# Reading a Nanobody Interface on a DUF4248 Domain

The target is a DUF4248 domain-containing protein from Prevotellaceae, a family of bacteria; the sequence may be just one domain of it. DUF means "domain of unknown function". The binder is a nanobody, a single antibody domain that makes contact mostly through three loops, CDR1 to CDR3.

Every structure and every outcome here is computed, not measured, so each verdict on binding is a prediction.

Target sequence: MFKIKSYGKSELALLMFPKMSNPNTAQDKLLRWIKKDPSFHHRLVSLGSTKDANDYNPLQVRLIVERFGAPGEYE

Starting nanobody: EVQLQASGGGLVQPGGSLRLSCAASGISVSTYIVSWYRQAPGKQREVVATIDWDGLTLYQDSVEGRFTISRDMAKNTVYLQMNSLKPEDTAVYFCNAWTVSALKRDYWGQGTQVTVSS

Structure prediction before any mutation:
């Protein structure tokens, strides 16, 4: 069950792309999806904390899943 | 037309409290991401607190535990409760709203001055 909380960037990407196994490749794909819309990328960055460069915070996660859909049903 | 009206600023002593209000018209705060920003003299504007459409909150590290963002849906108003105020909180405070369906458009309120000094 997918929950809105903080996730590692590669962790979230692997959840969103479940057929991928390489965390770096998955993270790069998610970043490419984010960057396709520069306005979305700017909003996502504006919500970011300098405290945790490797994670998305809960607001960033919510924005990502609102835009792209939550990771598929896991049950 | 969308309007955001910020109010509630003032002069307080260190350790005091203030509650800022951002009354919205033309949008519903329940479907927007609403943030409080502040700008001190000679500094860049910075985000202080944010509340999203579902009530999830995020705070700048320097204010977490002291400031609380909240909203009143009946009054279409977002609040910033500021406790344990410090001189470094002195700034003009602004409210800002945007939504995921219109990523390029922000709405900004006029600022309200908060001054913390003995």
């Amino acid at each position: 069950m997918f929950k809105i909380k903080s996730y590692g960037k590669s962790e979230l990407a692997l959840l969103m792309f479940p057929k991928m196994s390489n965390p770096n490749t998955a993270q790069d794909k998610l970043l490419r999806w984010i960057k396709k819309d520069p306005s979305f990328h700017h909003r996502l960055v504006s919500l970011g904390s300098t405290k945790d460069a490797n994670d998305y915070n809960p607001l960033q996660v919510r924005l990502i899943v609102e835009r792209f859909g939550a990771p598929g049903e896991y049950e | 037309e969308v309007q955001l009206q910020a109010s509630g600023g003032g002069l307080v002593q260190p350790g005091g409290s203030l509650r800022l209000s951002c009354a919205a018209s033309g949008i519903s705060v329940s479907t927007y991401i609403v943030s409080w920003y502040r700008q001190a003299p000679g500094k860049q504007r910075e985000v202080v607190a944010t509340i999203d459409w579902d009530g999830l909150t995020l705070y700048q590290d320097s204010v977490e535990g002291r400031f609380t963002i909240s909203r009143d849906m009946a009054k279409n108003t977002v609040y910033l409760q500021m406790n344990s105020l410090k001189p470094e909180d002195t700034a003009v405070y602004f409210c800002n709203a945007w939504t995921v369906s219109a990523l390029k458009r922000d709405y900004w309120g006029q600022g309200t001055q908060v001054t913390v000094s003995s």

Residues are numbered sequentially along each chain, not by an antibody scheme.

The site on the target is built mainly from two helical stretches. One offers S39, F40, R43, S46 and L47; the other offers P58, L59, R62, L63, E66 and R67. Nearby loops add I4, D37, S49, T50, K51 and N57. It is a mixed surface, with greasy patches of leucine and phenylalanine broken up by several positive charges.

Each design below makes one substitution in the incumbent, the best design so far.

## 1. L58N

What happens when the greasy L58, in the binder's CDR2, becomes a polar asparagine?

Prediction: the design ranks better and becomes the incumbent. L58 sits against the target's N57 and L59. N58 keeps the L59 contact but gives up N57, while the binder's W98 now also reaches the target's L47. A polar side chain may suit this edge, which is only partly greasy.

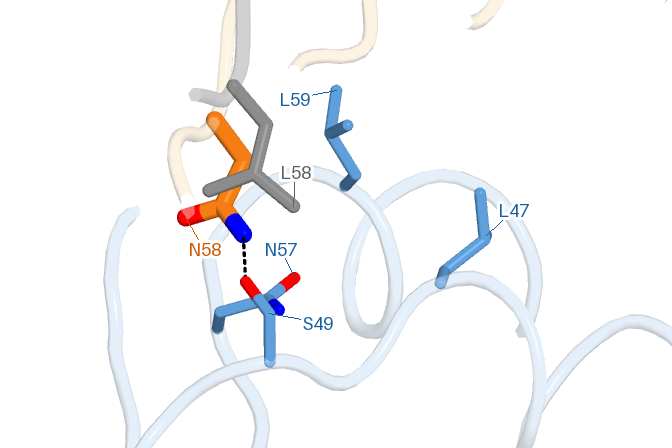
L58N in close-up, with the old side chain gray, the new one orange, and target residues L47, S49, N57 and L59 blue. These views use one predicted model apiece and draw its polar contacts as dashes; a bond that most other predictions lack is treated as absent in the text.

## 2. W53E

Can CDR2 swap its large aromatic W53 for a negatively charged glutamate?

Prediction: this substitution is strongly disfavored by the calculation, and the incumbent stays. W53 lies against the target's R62. With E53, the model finds no pose it trusts. An acid could in principle attract R62, but it lacks tryptophan's broad surface, which is probably the greater loss.

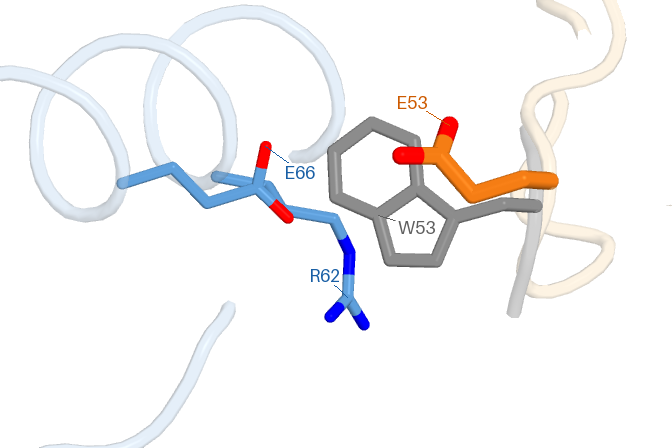
W53E beside the target's R62 and E66.

## 3. L56V

Does it matter if L56 in CDR2 is trimmed to valine, a slightly smaller greasy residue?

Prediction: the design ranks far worse, so L56 is kept. L56 rests on the target's P58 and L59. The valine version yields no reliable pose, so its contacts can't be read. Valine is just as greasy in kind, which suggests that the lost size is what hurts.

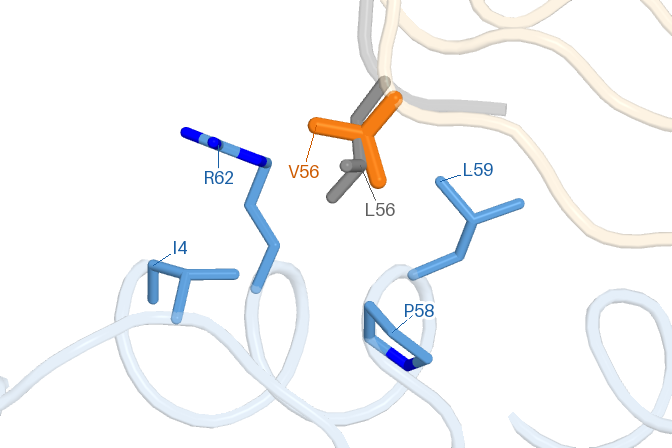
L56V near the target's I4, P58, L59 and R62.

## 4. A102R

What does a long, positive arginine do in CDR3 in place of the tiny A102?

Prediction: affinity rises, and R102 is carried forward. A102 has no steady contact with the target, and R102 merely comes near the target's R67, a like charge that should not help by itself. Other binder residues shift: I33 meets L63, V47 meets S46, and Y37 hydrogen-bonds to R43. In exchange, D61 loses K51, W98 loses L47 and L103 loses F40. The gain may come from this rearrangement, but the contacts don't settle it.

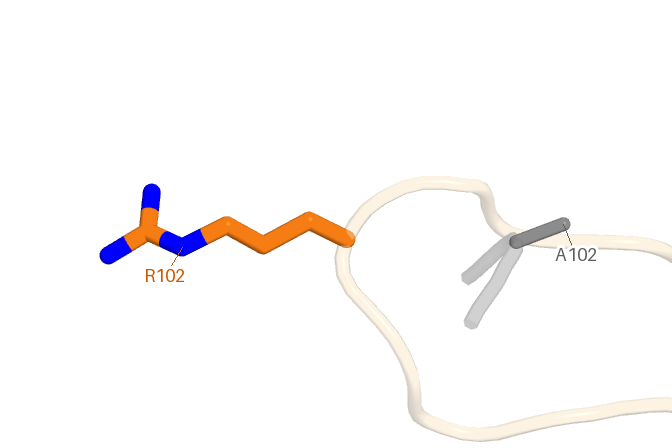
A102R, with the earlier binder laid onto the new pose and no target residue close enough to draw.

## 5. S28T

Does adding one methyl group to S28, in CDR1, change anything?

Prediction: the design ranks about level with the incumbent, which stays. Neither S28 nor T28 has a steady contact with the target. The one listed change is that R102 is no longer close to the target's R67. A small change away from the interface would be expected to matter little.

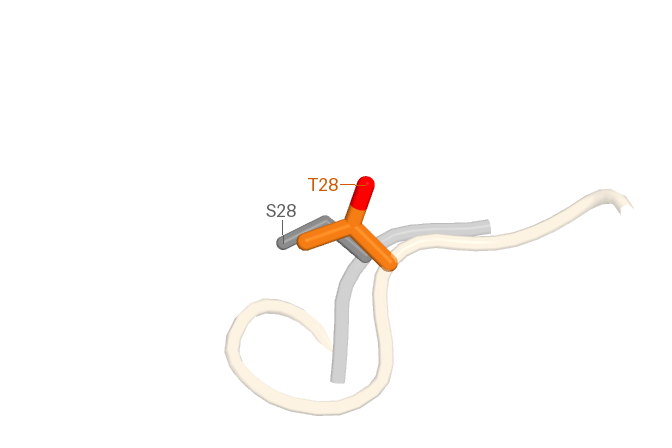
S28T in CDR1, with no target residue close enough to draw.

## 6. I33V

How does CDR1 fare when I33 is shortened to valine?

Prediction: the design is less likely to bind, by the model, and I33 remains. I33 presses on the target's L63, while V33 hardly reaches it. Elsewhere, Y37 and N96 lose their hydrogen bonds to the target's R43, and V100 leaves F40, though L103 picks F40 up. The shorter side chain probably fills the space beside L63 less well.

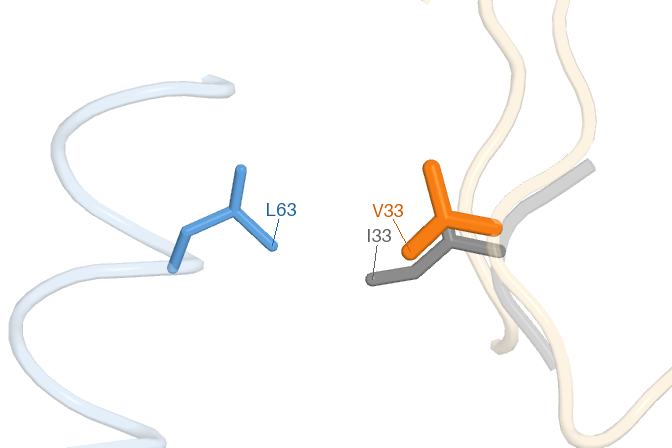
I33V facing the target's L63.

## 7. N58Y

Could position 58, now asparagine, do better with a large aromatic tyrosine?

Prediction: the substitution is unfavorable, and N58 stays. In the incumbent, N58 hydrogen-bonds to the backbone of the target's L47 and to N57, and also touches L59. Y58 only rests on L47. I33 and V100 both lose L63 as well. Tyrosine's bulk may be more than this spot can take without disturbing its neighbors.

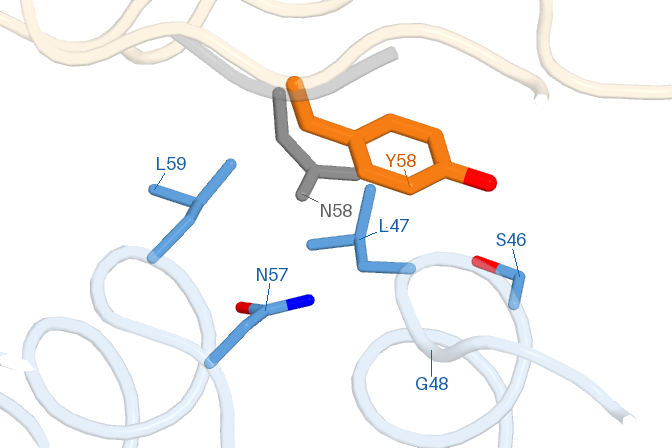
N58Y near the target's S46, L47, G48, N57 and L59.

## 8. W98H

Will a smaller, more polar ring serve in place of W98 in CDR3?

Prediction: affinity falls sharply, and the incumbent is unchanged. W98 covers the target's R43 and L63, touching a charged residue and a greasy one at once. H98 gives no pose the model trusts. Histidine is aromatic too, so the likely shortfall is in size and greasiness.

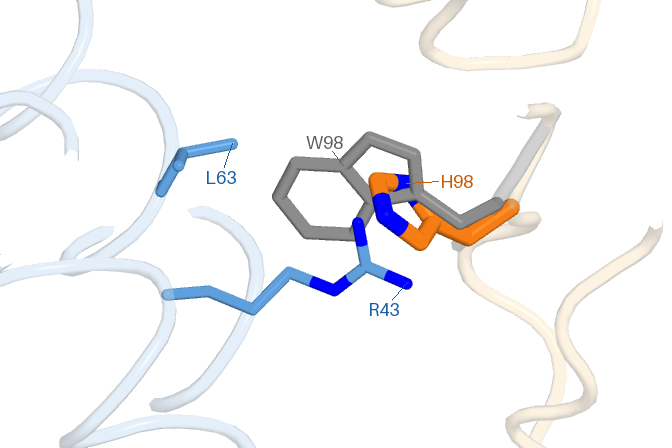
W98H laid onto the earlier design's pose, beside the target's R43 and L63.

## 9. N58K

What if N58 in CDR2 becomes a long, positive lysine?

Prediction: the design ranks far worse, and N58 holds its place. K58 still touches the target's N57 and L59, but both of asparagine's hydrogen bonds, to N57 and to the backbone of L47, are gone. A flexible charged chain seems a poor replacement for a short polar one here.

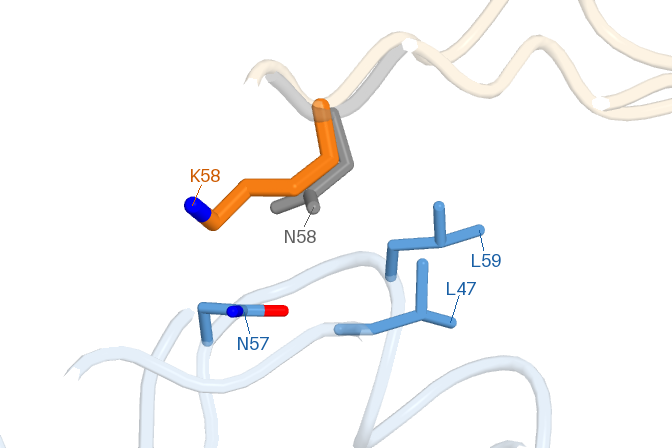
N58K near the target's L47, N57 and L59.

## 10. N58H

Does histidine, which is polar and can also hydrogen-bond, suit position 58?

Prediction: it is strongly disfavored by the calculation, and the incumbent stands. This is surprising, because H58 keeps the hydrogen bonds to N57 and to the backbone of L47, keeps L59, and even adds packing on L47. What goes missing is I33's contact with the target's L63. Histidine's larger ring may push the binder slightly out of place, but the contacts at position 58 do not explain the size of the drop.

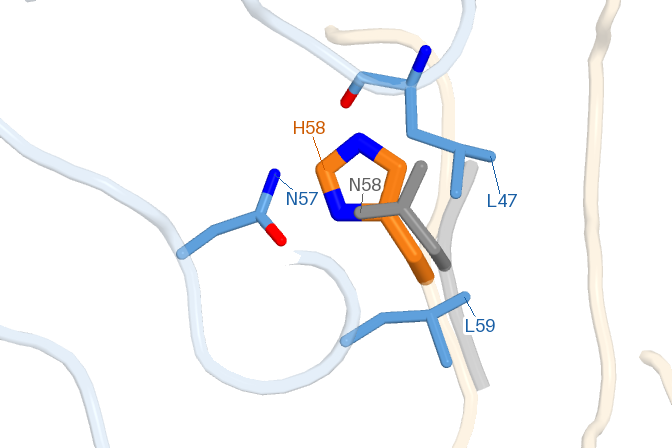
N58H near the target's L47, N57 and L59.

## 11. D54K

What follows from reversing the charge of D54 in CDR2, from aspartate to lysine?

Prediction: the design is more likely to bind, by the model, and K54 joins the incumbent. On paper this looks costly. D54 forms a salt bridge with the target's R62, whereas K54 lies against the same arginine with a like charge, and the binder's K104 now sits near R67, another like charge. The listed contacts do not explain the gain. They do show that a salt bridge in a model is no guarantee that a residue is the best choice.

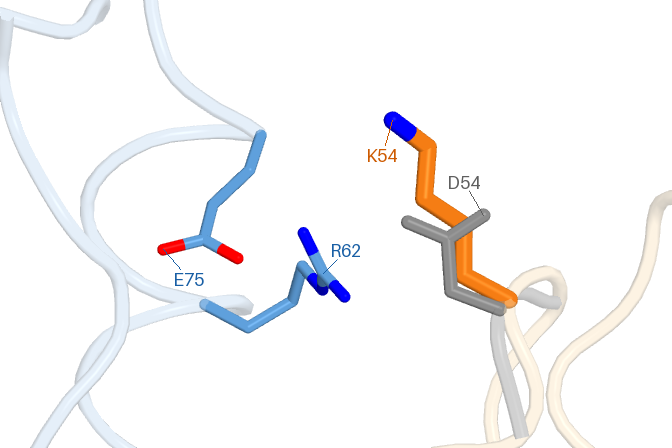
D54K near the target's R62 and E75.

## 12. R105L

Can CDR3 trade the charged R105 for a greasy leucine?

Prediction: there is no real change in rank, so the incumbent stays. Neither R105 nor L105 has a steady contact with the target. Neighbors reshuffle: V100 trades F40 and L63 for R67, L103 gains D37 and F40, and Y37 loses its hydrogen bond to R43. These gains and losses seem roughly to cancel.

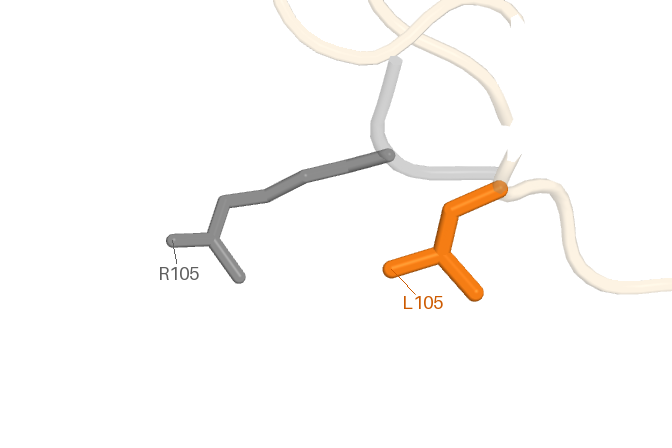
R105L in CDR3, with no target residue close enough to draw.

## 13. K54R

If a positive charge is accepted at position 54, is arginine as good as lysine?

Prediction: the design ranks far worse, and K54 is retained. K54 lies along the target's R62, but R54 leaves the model without a trustworthy pose. Since both side chains are positive, charge alone cannot be what makes lysine work. Arginine's bulkier end group may be harder to fit beside R62.

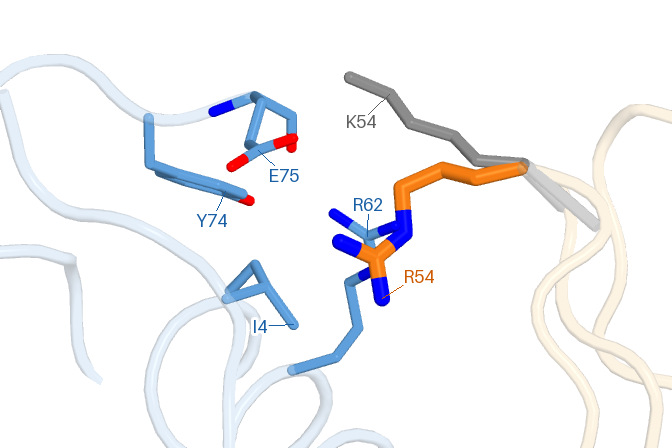
K54R laid onto the earlier design's pose, near the target's I4, R62, Y74 and E75.

## 14. L56W

Would a much larger greasy residue cover more of the target from position 56?

Prediction: affinity drops steeply, and L56 survives. L56 sits on the target's P58 and L59, and W56 gives no dependable pose. Tryptophan is greasy enough, so it is probably too big for the space that leucine fills.

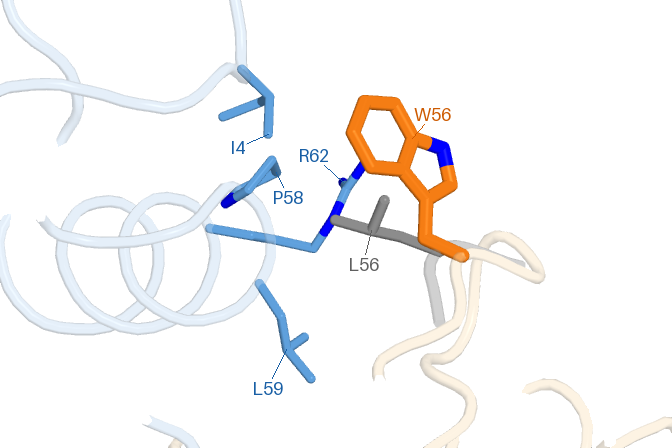
L56W near the target's I4, P58, L59 and R62.

## 15. L56V

Does valine at position 56 fare differently now that the incumbent also carries R102 and K54?

Prediction: no, it is computed to be highly unfavorable again, and the incumbent keeps L56. As before, L56 contacts the target's P58 and L59, and V56 produces no confident placement. The repeat in a changed background strengthens the inference that valine is too small here.

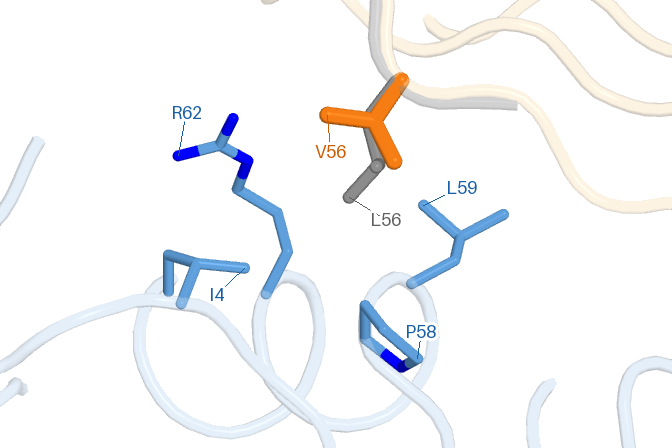
L56V laid onto the earlier design's pose, near the target's I4, P58, L59 and R62.

## 16. W98E

With the target's R43 so close, could a negative glutamate replace W98?

Prediction: the substitution ranks far worse, and W98 stays. W98 touches both R43 and L63, while E98 has no pose the model is sure of. Glutamate might attract R43, but it is a poor partner for the greasy L63 and gives up the large aromatic surface.

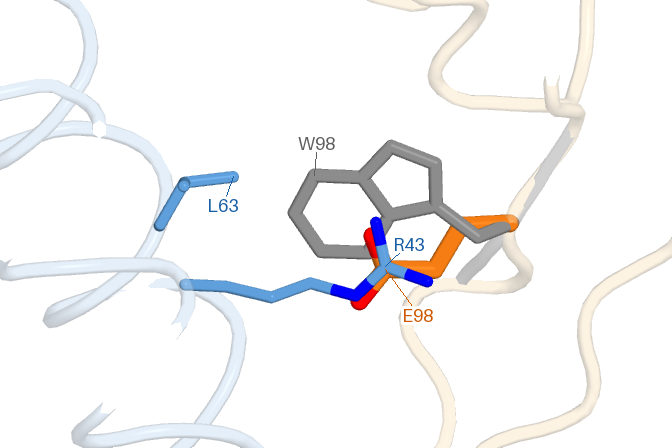
W98E laid onto the earlier design's pose, beside the target's R43 and L63.

## 17. N58I

Is there a case for a greasy, branched isoleucine at position 58?

Prediction: the design is much less likely to bind, by the model, and N58 remains. I58 touches the target's N57 and L59 but cannot make N58's side-chain hydrogen bonds to N57 and the backbone of L47. The binder's K104 also loses its salt bridge with D37. Losing polar partners likely outweighs the added grease.

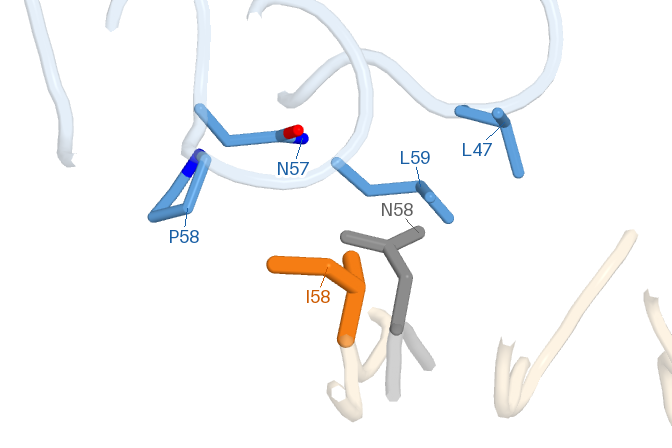
N58I near the target's L47, N57, P58 and L59.

## 18. T50W

Can CDR2 take a tryptophan where the small T50 sits?

Prediction: it is strongly disfavored, and the incumbent keeps T50. T50 makes a modest contact with the target's L59, and W50 leaves no reliable pose. The simplest reading is crowding, since tryptophan is far larger than threonine.

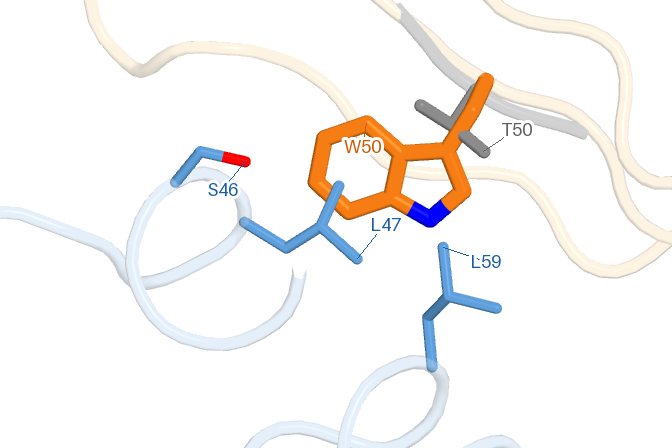
T50W laid onto the earlier design's pose, near the target's S46, L47 and L59.

## 19. D106Y

Can an aromatic tyrosine take over from the negative D106 in CDR3?

Prediction: the design falls far behind the incumbent, which is unchanged. D106 forms a salt bridge with the target's R43. Y106 still rests on R43, and L103 gains a backbone hydrogen bond to it, but Y37's hydrogen bond to R43 disappears, as does V47's contact with S46. Losing the opposite charge is the likeliest cause.

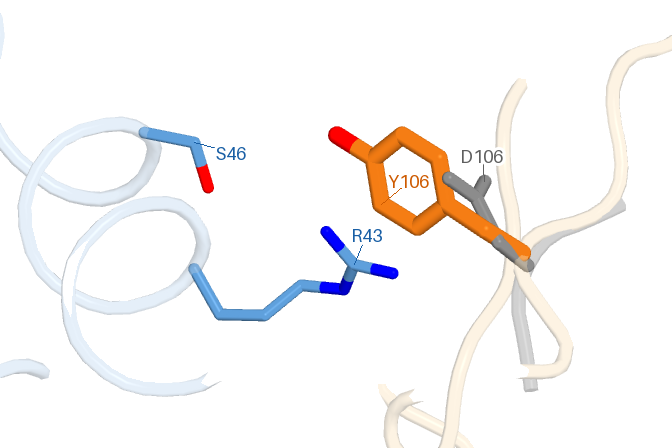
D106Y, with the earlier binder laid onto the new pose, near the target's R43 and S46.

## The final design

The best design carries three substitutions, L58N, A102R and D54K. It is predicted to be far better than the start, although the model is only moderately confident in its interface.

Final nanobody: EVQLQASGGGLVQPGGSLRLSCAASGISVSTYIVSWYRQAPGKQREVVATIDWKGLTNYQDSVEGRFTISRDMAKNTVYLQMNSLKPEDTAVYFCNAWTVSRLKRDYWGQGTQVTVSS

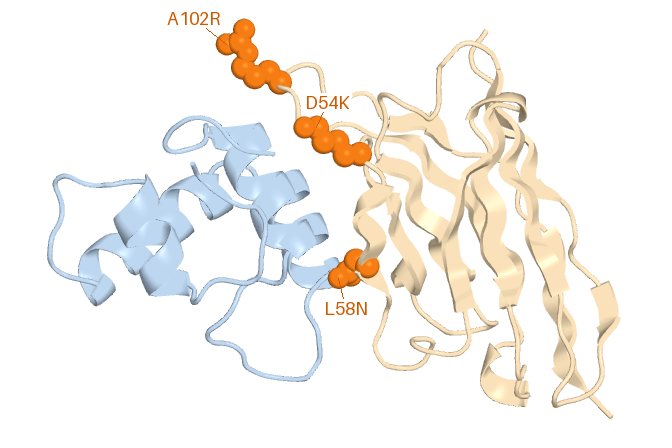
The whole final complex, with the target pale blue, the binder pale orange, and the side chains that differ from the start shown as orange spheres.

## What this target wants from a binder

The predictions favor large aromatics at two binder positions. W98 spans the target's R43 and L63, and neither histidine nor glutamate replaces it. W53 lies by R62 and E66, where only glutamate was tried, and it fared badly.

Greasy positions call for a close fit. Leucine is favored at 56, against P58 and L59, over both smaller valine and larger tryptophan. At 33, isoleucine meets L63 better than valine does. Position 50 favors small threonine over tryptophan.

Position 58 favors a short polar side chain. Asparagine is predicted to beat leucine, tyrosine, lysine, histidine and isoleucine. Hydrogen bonds probably help, but histidine keeps them and still ranks far worse, so they are not the whole story.

Charge needs care. D106 appears well matched to R43, and D52 makes a salt bridge with R62, though it was never varied. Yet lysine is favored over aspartate at 54, beside that same R62, and arginine is not an equivalent choice. R102 is also favored over alanine, for reasons the contacts leave open.

Positions 28 and 105 touch nothing steadily, and the one substitution tried at each made little difference. What the predictions advise against is trimming or overfilling the greasy contacts, replacing W98 or W53 with something smaller and polar, and assuming that every arginine on the target needs an acid opposite it.